# A nanobody against a BlaI/MecI/CopY family regulator

The target is a BlaI/MecI/CopY family transcriptional regulator from *Massilistercora timonensis*.

Target sequence, possibly a single domain: MRKLTQKQLEVMKVLWDHNKPMISSEIEKSNPSFNTNTVQTCLRELLKKDYIQVADIVYSGTVLTRSYLPTFTKTEYLEEACNDIMGNGHDSFSLCASLIKEQTNMDDLAELEKMIEKRKLELKHD

Starting nanobody, numbered sequentially along the chain: QVQLQESGGGLVQAGGSLRLSCAASGNVDTRYLTGWYRQAPGKEREFVAAISRRGNAYYADSVKGRFTISRDNAKNTVYLQMNSLKPEDTAVYYCASNGLEYWGQGTQVTVSS

Predicted starting complex, target first:
Amino acid sequence: MRKLTQKQLEVMKVLWDHNKPMISSEIEKSNPSFNTNTVQTCLRELLKKDYIQVADIVYSGTVLTRSYLPTFTKTEYLEEACNDIMGNGHDSFSLCASLIKEQTNMDDLAELEKMIEKRKLELKHD
Amino acid sequence: QVQLQESGGGLVQAGGSLRLSCAASGNVDTRYLTGWYRQAPGKEREFVAAISRRGNAYYADSVKGRFTISRDNAKNTVYLQMNSLKPEDTAVYYCASNGLEYWGQGTQVTVSS
Repeated sequence: MRKLTQKQLEVMKVLWDHNKPMISSEIEKSNPSFNTNTVQTCLRELLKKDYIQVADIVYSGTVLTRSYLPTFTKTEYLEEACNDIMGNGHDSFSLCASLIKEQTNMDDLAELEKMIEKRKLELKHD
Repeated sequence: QVQLQESGGGLVQAGGSLRLSCAASGNVDTRYLTGWYRQAPGKEREFVAAISRRGNAYYADSVKGRFTISRDNAKNTVYLQMNSLKPEDTAVYYCASNGLEYWGQGTQVTVSS
């Protein structure tokens, strides 16, 4: 399992949601609780762990600045965390049921229903 | 000597397609973030696409939906499939790997209207 401190996770969430190379000043502006020192420390540590990498070098004003991309996705992180905690595979059903109960968007529920029906058809061919 | 070598550039009509290749050799490992960048005359180099160690792809907004980046680990090669090409895609295309530590020499892509 990849290990992230709470602040590192908050920085990773910004990078995952941006989904393009992002410089440190953009990261700082995304959350009013971020300060320059915290973001720079997080970026340094995330680079050492290869959880992010430099994706471009661009001007920010007159200064050349590194921009970053994540090396793994939010979904991959969550899968690893769940696999580290969950034992045999029936825990995955309980998680899915809990997440469905929290859905409030009828279009998303309809799309999930379609995915379930498609999967059931695929299993009939086995 | 040359650790990244681009190929596949050329002249193509608008709406056409090209496939660029970036072959890595020596110390370069495309398991690090590897990407494509382009520079048109008189413009700054811009990010085009990148592929992560686990194969997750990222694209600039200007190319999303038209370009596809991929990697063949056995050949240590990264590809950029460019479809629906526009004259504004005209540039020298460079590949870079390992946090921009290694760069190729570039390949010219020219899209005529």

All structures and effects described here are model predictions, and none has been checked by experiment.

## The nanobody loops and the target's strands

The first design, A50R+Y58W, was predicted to diminish binding sharply. In the starting nanobody, which served as the baseline, A50 had only grazed target L69, while Y58 lay against target N19, L69 and P70 and hydrogen-bonded to the P70 backbone. Both replacements were bulkier and may have crowded this patch, but the model gave no reliable complex to inspect.

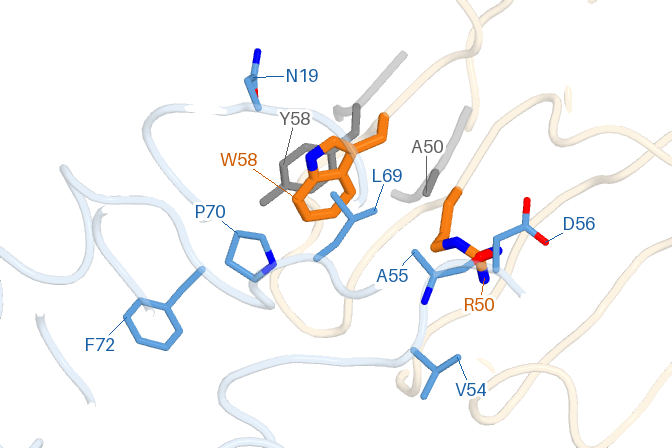
Y58W and A50R near target N19, L69 and P70, with old side chains in gray, new ones in orange and target residues in blue. Dashes in these pictures mark polar contacts in a single prediction; the description keeps to bonds found in a majority of the models.

With A50S+L100S, predicted binding was also greatly reduced. L100, in CDR3, had rested on the target strand from V54 to I57. Serine is too short and polar to cover that surface as leucine does, a plausible cost, although the placement of this design was uncertain and A50S may have contributed.

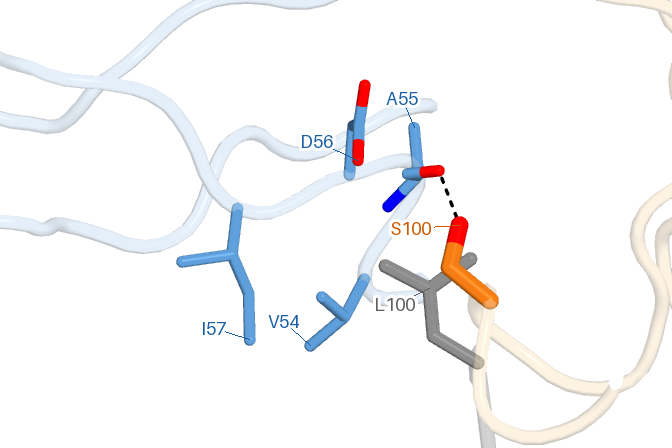
L100S beside target V54, A55, D56 and I57.

L33F+R54Y made the modelled interaction weaker. In CDR1, F33 kept the leucine's packing on target Q53, A55 and L69 but lost its backbone hydrogen bond to Q53. In CDR2, Y54 hydrogen-bonded to target R2, relieving a close approach of positive charges, and packed on R2, T71 and F72. Nanobody S52 also bonded to the target T71 backbone. These gains apparently did not repay the losses, which included the salt bridge from R54 to target E76.

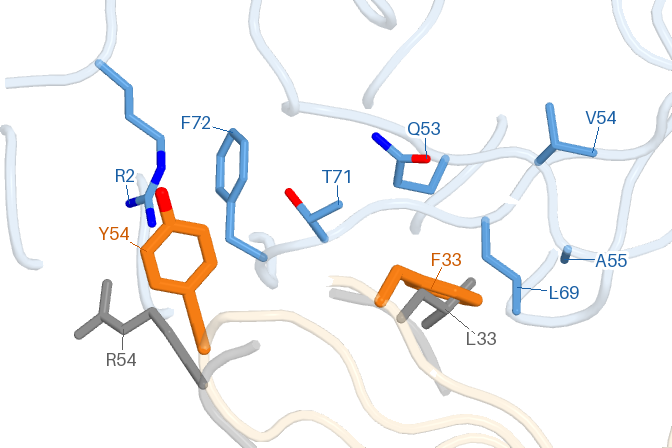
L33F and R54Y with target R2, Q53, A55, L69, T71 and F72.

Y59L+L100F was expected to hurt badly. Nanobody Y59 had made only glancing contact with target K20, whereas L100 was well seated on the target strand. A rigid aromatic ring may fit that seat poorly, but no dependable pose emerged to separate the two effects.

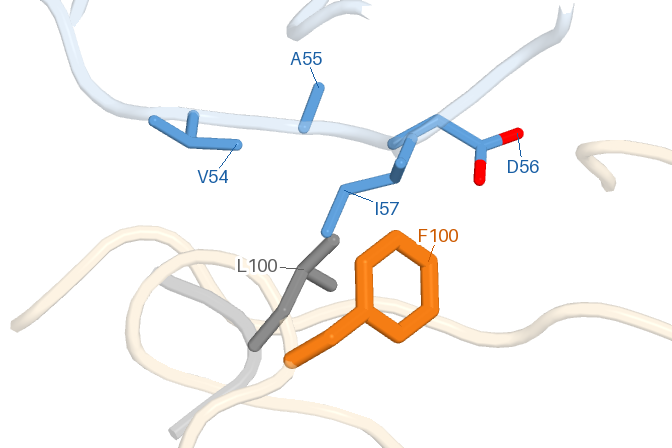
L100F alongside the target strand from V54 to I57.

For A50D+S52T, the modelled interaction became much weaker. A50 had sat at the edge of target L69, and S52 had brushed target P70 and T71. The model could not place the design with confidence. Threonine adds only a methyl group, while aspartate would bring a charge beside a hydrophobic leucine, making A50D the likelier cause.

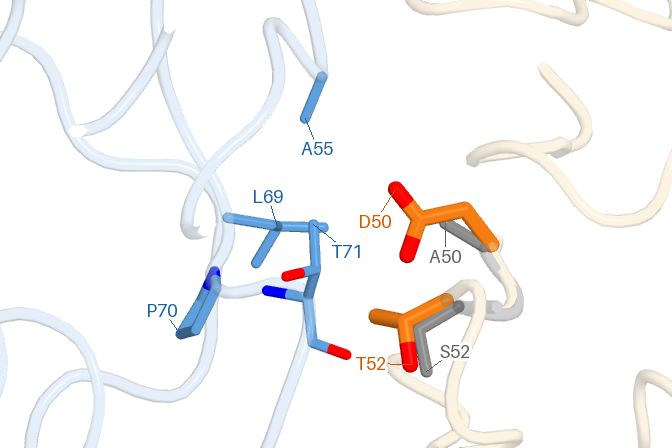
S52T and A50D laid onto the earlier design's pose, near target A55, L69, P70 and T71.

L33Y+R54H was predicted to diminish binding severely, so the starting nanobody remained the baseline. Tyrosine brought a large polar ring to the leucine's site on target Q53, A55 and L69. Histidine, shorter than arginine and usually neutral, would be unlikely to preserve the salt bridge to target E76. Without a trustworthy structure, both explanations remained conjecture.

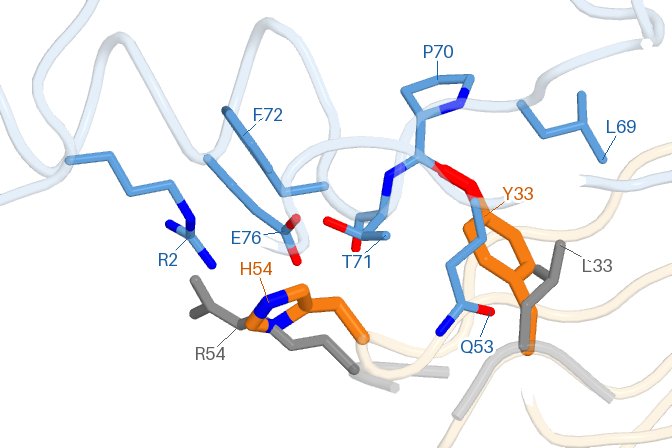
L33Y and R54H near target R2, Q53, L69 and E76.

## CDR2 and CDR3 near the target's acidic residues

S52T+G99R was predicted to boost binding and became the baseline. T52 packed against target T71, which serine had scarcely reached. G99 had only skimmed target V54, but arginine extended to a salt bridge with target D50. Elsewhere, nanobody R54 gained packing on target F72, and L33 lost contact with target A55. Both the added methyl group and the new charge pair could have helped.

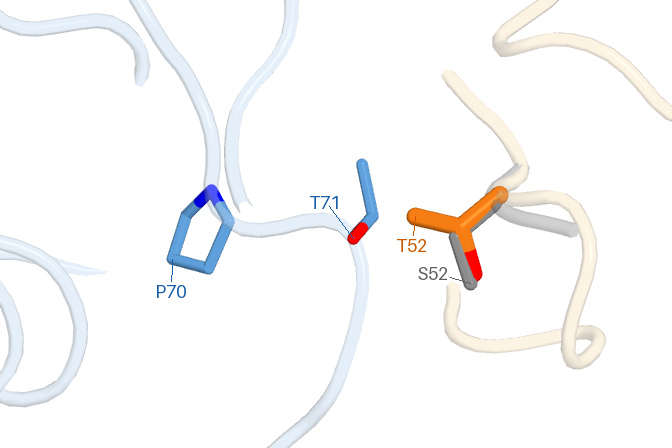
S52T next to target P70 and T71.

On this baseline, L33M+L100I greatly reduced predicted binding. L33 had contacted target Q53 and L69, and L100 still covered target V54 to I57. Both replacements were hydrophobic, yet the binding arrangement became uncertain. Shape may therefore matter at one or both sites, since methionine is unbranched and isoleucine branches closer to the backbone.

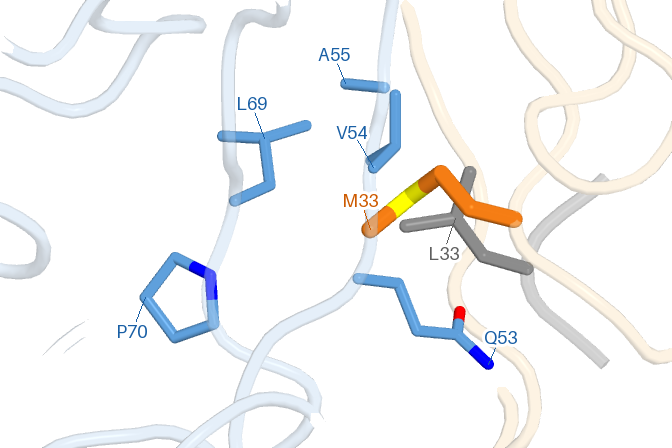
L33M near target Q53, A55 and L69.

R54K+Y58K was expected to hurt considerably and yielded no credible complex. In this baseline, R54 packed on target F72 and E76 and paired with target E80. Lysine kept the positive charge there, but at position 58 it removed the ring that lay on target L69 and P70, probably the more disruptive change.

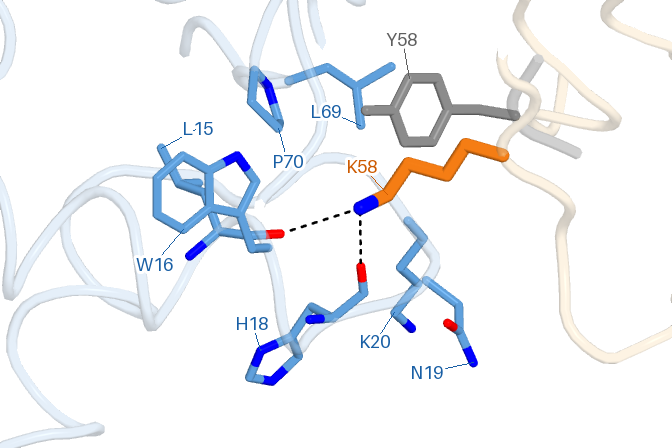
Y58K among target W16, N19, K20, L69 and P70.

With N56G+N98H, the modelled interaction grew stronger, and both substitutions were carried forward. N56 had packed on target T73 and hydrogen-bonded to target E76; G56 bonded to E76 through its backbone. Nanobody T52 gained packing on target F72 and its own bond to E76, while framework F47 reached target K20. The bond from L33 to target Q53 and the packing of R54 on target F72 were lost. Removing a side chain may have let CDR2 settle closer. Position 98 made no lasting contact before or after, though an indirect contribution remained possible.

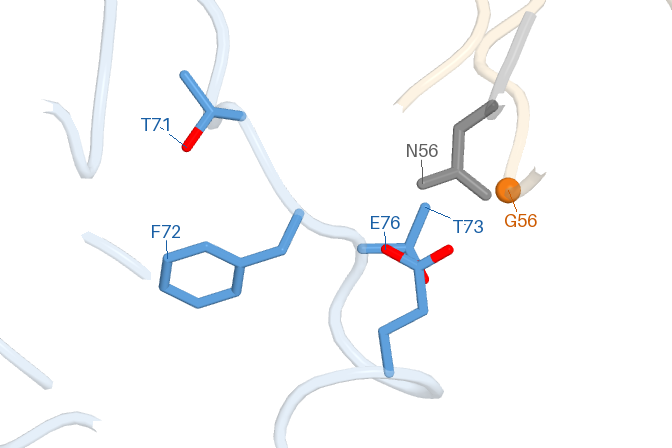
N56G beside target T71, F72, T73 and E76.

## CDR2 and CDR3 along the target's loops and strand

G55T+Y58W reduced predicted binding relative to the new baseline. T55 made a backbone hydrogen bond to target E76, which glycine had hardly touched. W58 retained packing on target L69, P70 and T73 and added N19 and F72, but lost the tyrosine's contact with target W16 and its bonds to the P70 and F72 backbone. Nanobody F47 also left target K20. The larger ring may have shifted the fit, or threonine may have strained a turn suited to glycine.

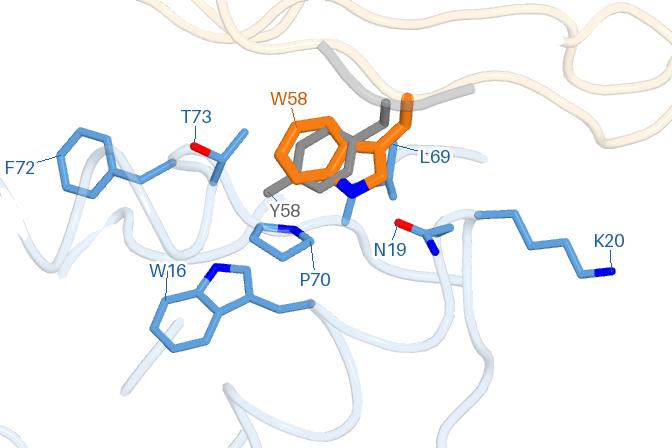
Y58W with target W16, N19, L69, P70, F72 and T73.

R54G+R99G was predicted to diminish binding. R54, by then paired with target E79, lost that salt bridge, and position 99 lost both its bridge to target D50 and its packing on target Q53. Nanobody R53 also came close to the like-charged target R2. The result suggested that at least one of the substituted arginines was useful, without showing which.

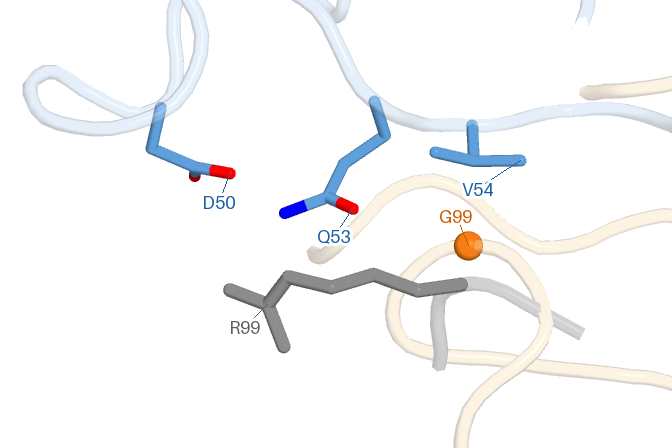
R99G near target D50, Q53 and V54.

Y32A+R99K left predicted binding essentially unchanged, and the baseline was kept. Y32 had become marginal against target Q53, so alanine gave up little. K99 reproduced the arginine's salt bridge to target D50 and its packing on Q53, suggesting that either long, positive side chain could serve.

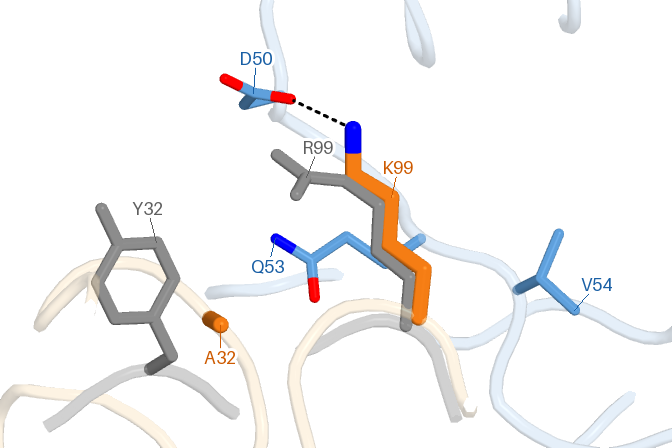
R99K and Y32A near target D50, Q53 and V54.

A50N+L100D made the modelled interaction far weaker. N50 only grazed target L69 and P70, while D100 lost all the leucine's packing on target A55, D56 and I57. A carboxylate is a poor substitute on a partly hydrophobic strand that already carries an aspartate. The surrounding contacts shifted too: nanobody L33 moved from target L69 to T71, and Y37 stopped packing on target D56. New contacts from H98 to target A55 and R99 to target Q53 apparently did not compensate.

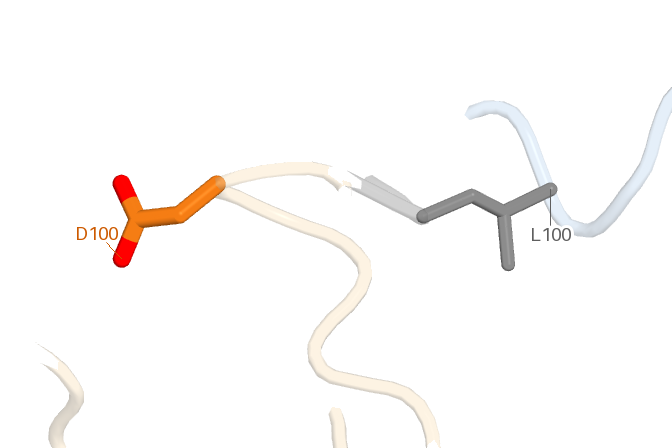
L100D with the old binder laid onto the new pose, where no target residue is close enough to be drawn.

## CDR2 at the start of the target's E76 helix

G56I+Y59F was expected to hurt substantially. I56 packed on target T73 but lost the glycine's backbone bond to target E76. Nanobody T52 lost its hold on target F72 and E76, and F47 left target K20, although L33 regained its bond to target Q53. Position 59 merely lost a faint contact with target N19. This largely reversed the contact changes seen with N56G+N98H, as though isoleucine had propped the loop away.

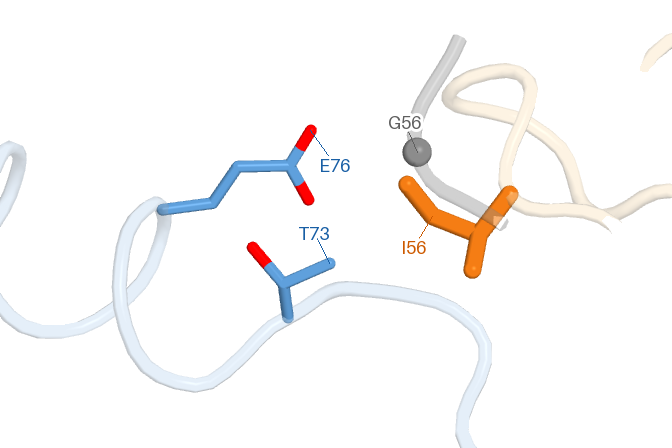
G56I beside target T73 and E76.

With T52D+Y58R, predicted binding was heavily reduced, and the model found no convincing pose. T52 had packed on target T71 and F72 and bonded to target E76, which aspartate would tend to repel. Arginine replaced a ring that spanned target W16, L69, P70 and T73. Either change could have unsettled CDR2.

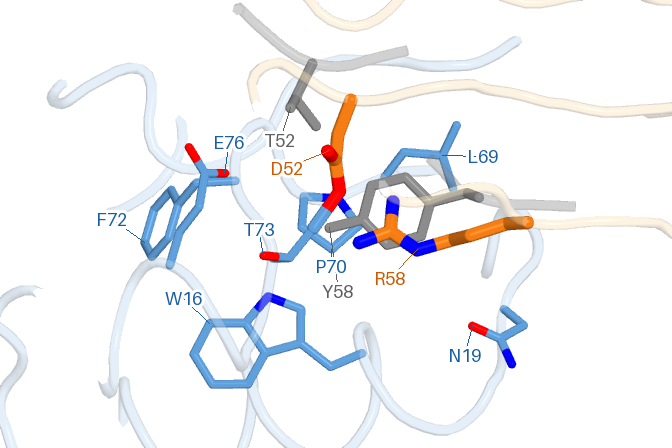
Y58R and T52D near target W16, L69, P70, F72, T73 and E76.

Y58F+R99K left the modelled interaction about as strong as before and did not replace the baseline. K99 again paired with target D50. F58 lost the hydrogen bonds to the target P70 and F72 backbone but kept the packing on W16, L69, P70 and T73 and added N19. The ring's fit therefore seemed more important than the tyrosine's hydroxyl.

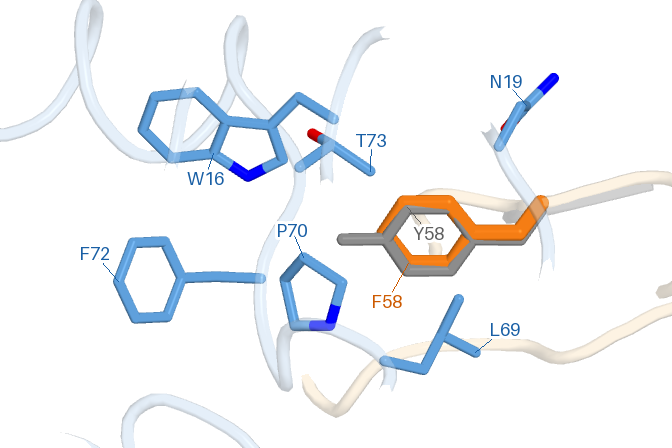
Y58F against target W16, N19, L69, P70, F72 and T73.

T52S+G56I was predicted to diminish binding greatly. S52 kept only the contact with target T71, and I56 again traded the bond to target E76 for packing on T73. Nanobody R54 lost target E79 and approached the positive target R2, Y58 lost its bond to target F72, and F47 left target K20. L33 recovered contacts with target Q53 and A55, evidently too little to offset this. The recurring pattern pointed toward bulk at position 56, though G56I was never tried alone.

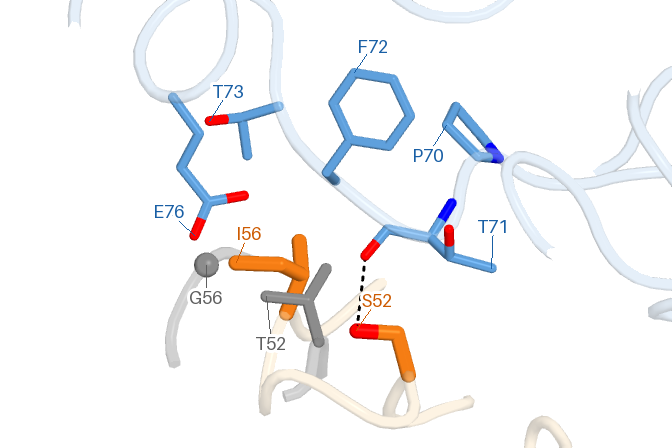
T52S and G56I with target P70, T71, F72, T73 and E76.

## The interface as a whole

The best design carried S52T+N56G+N98H+G99R. Its predicted binding was greatly improved over the start, and its interface was modelled with confidence.

Final sequence: QVQLQESGGGLVQAGGSLRLSCAASGNVDTRYLTGWYRQAPGKEREFVAAITRRGGAYYADSVKGRFTISRDNAKNTVYLQMNSLKPEDTAVYYCASHRLEYWGQGTQVTVSS

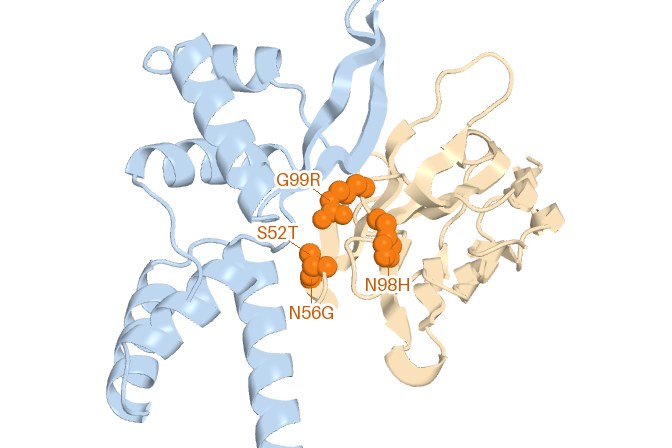
The whole final complex, with the target in pale blue, the nanobody in pale orange and side chains that differ from the start as orange spheres.

The predictions favor a CDR2 that sits close to the target: threonine at 52 against target T71, F72 and E76, glycine at 56 with its backbone bonded to E76, and tyrosine or phenylalanine at 58 across target W16, L69, P70 and T73. They also favor positive side chains facing the target's acids, with arginine at 54 reaching E79 and arginine or lysine at 99 reaching D50.

Along the target's strands, leucine was preferred at nanobody position 100, on A55 to I57, and at 33, on L69. The framework contributed as well, with Y37 bonded to the target A55 backbone, R45 paired with target D56, and F47 on target K20, P21 and L69, although these positions were never varied.

Because substitutions came in pairs, the cautions are inferences. The predictions argue against replacing either leucine or the small A50, adding bulk at 56, putting tryptophan or a positive charge at 58, and placing aspartate at 52 or 100, where the target is already acidic.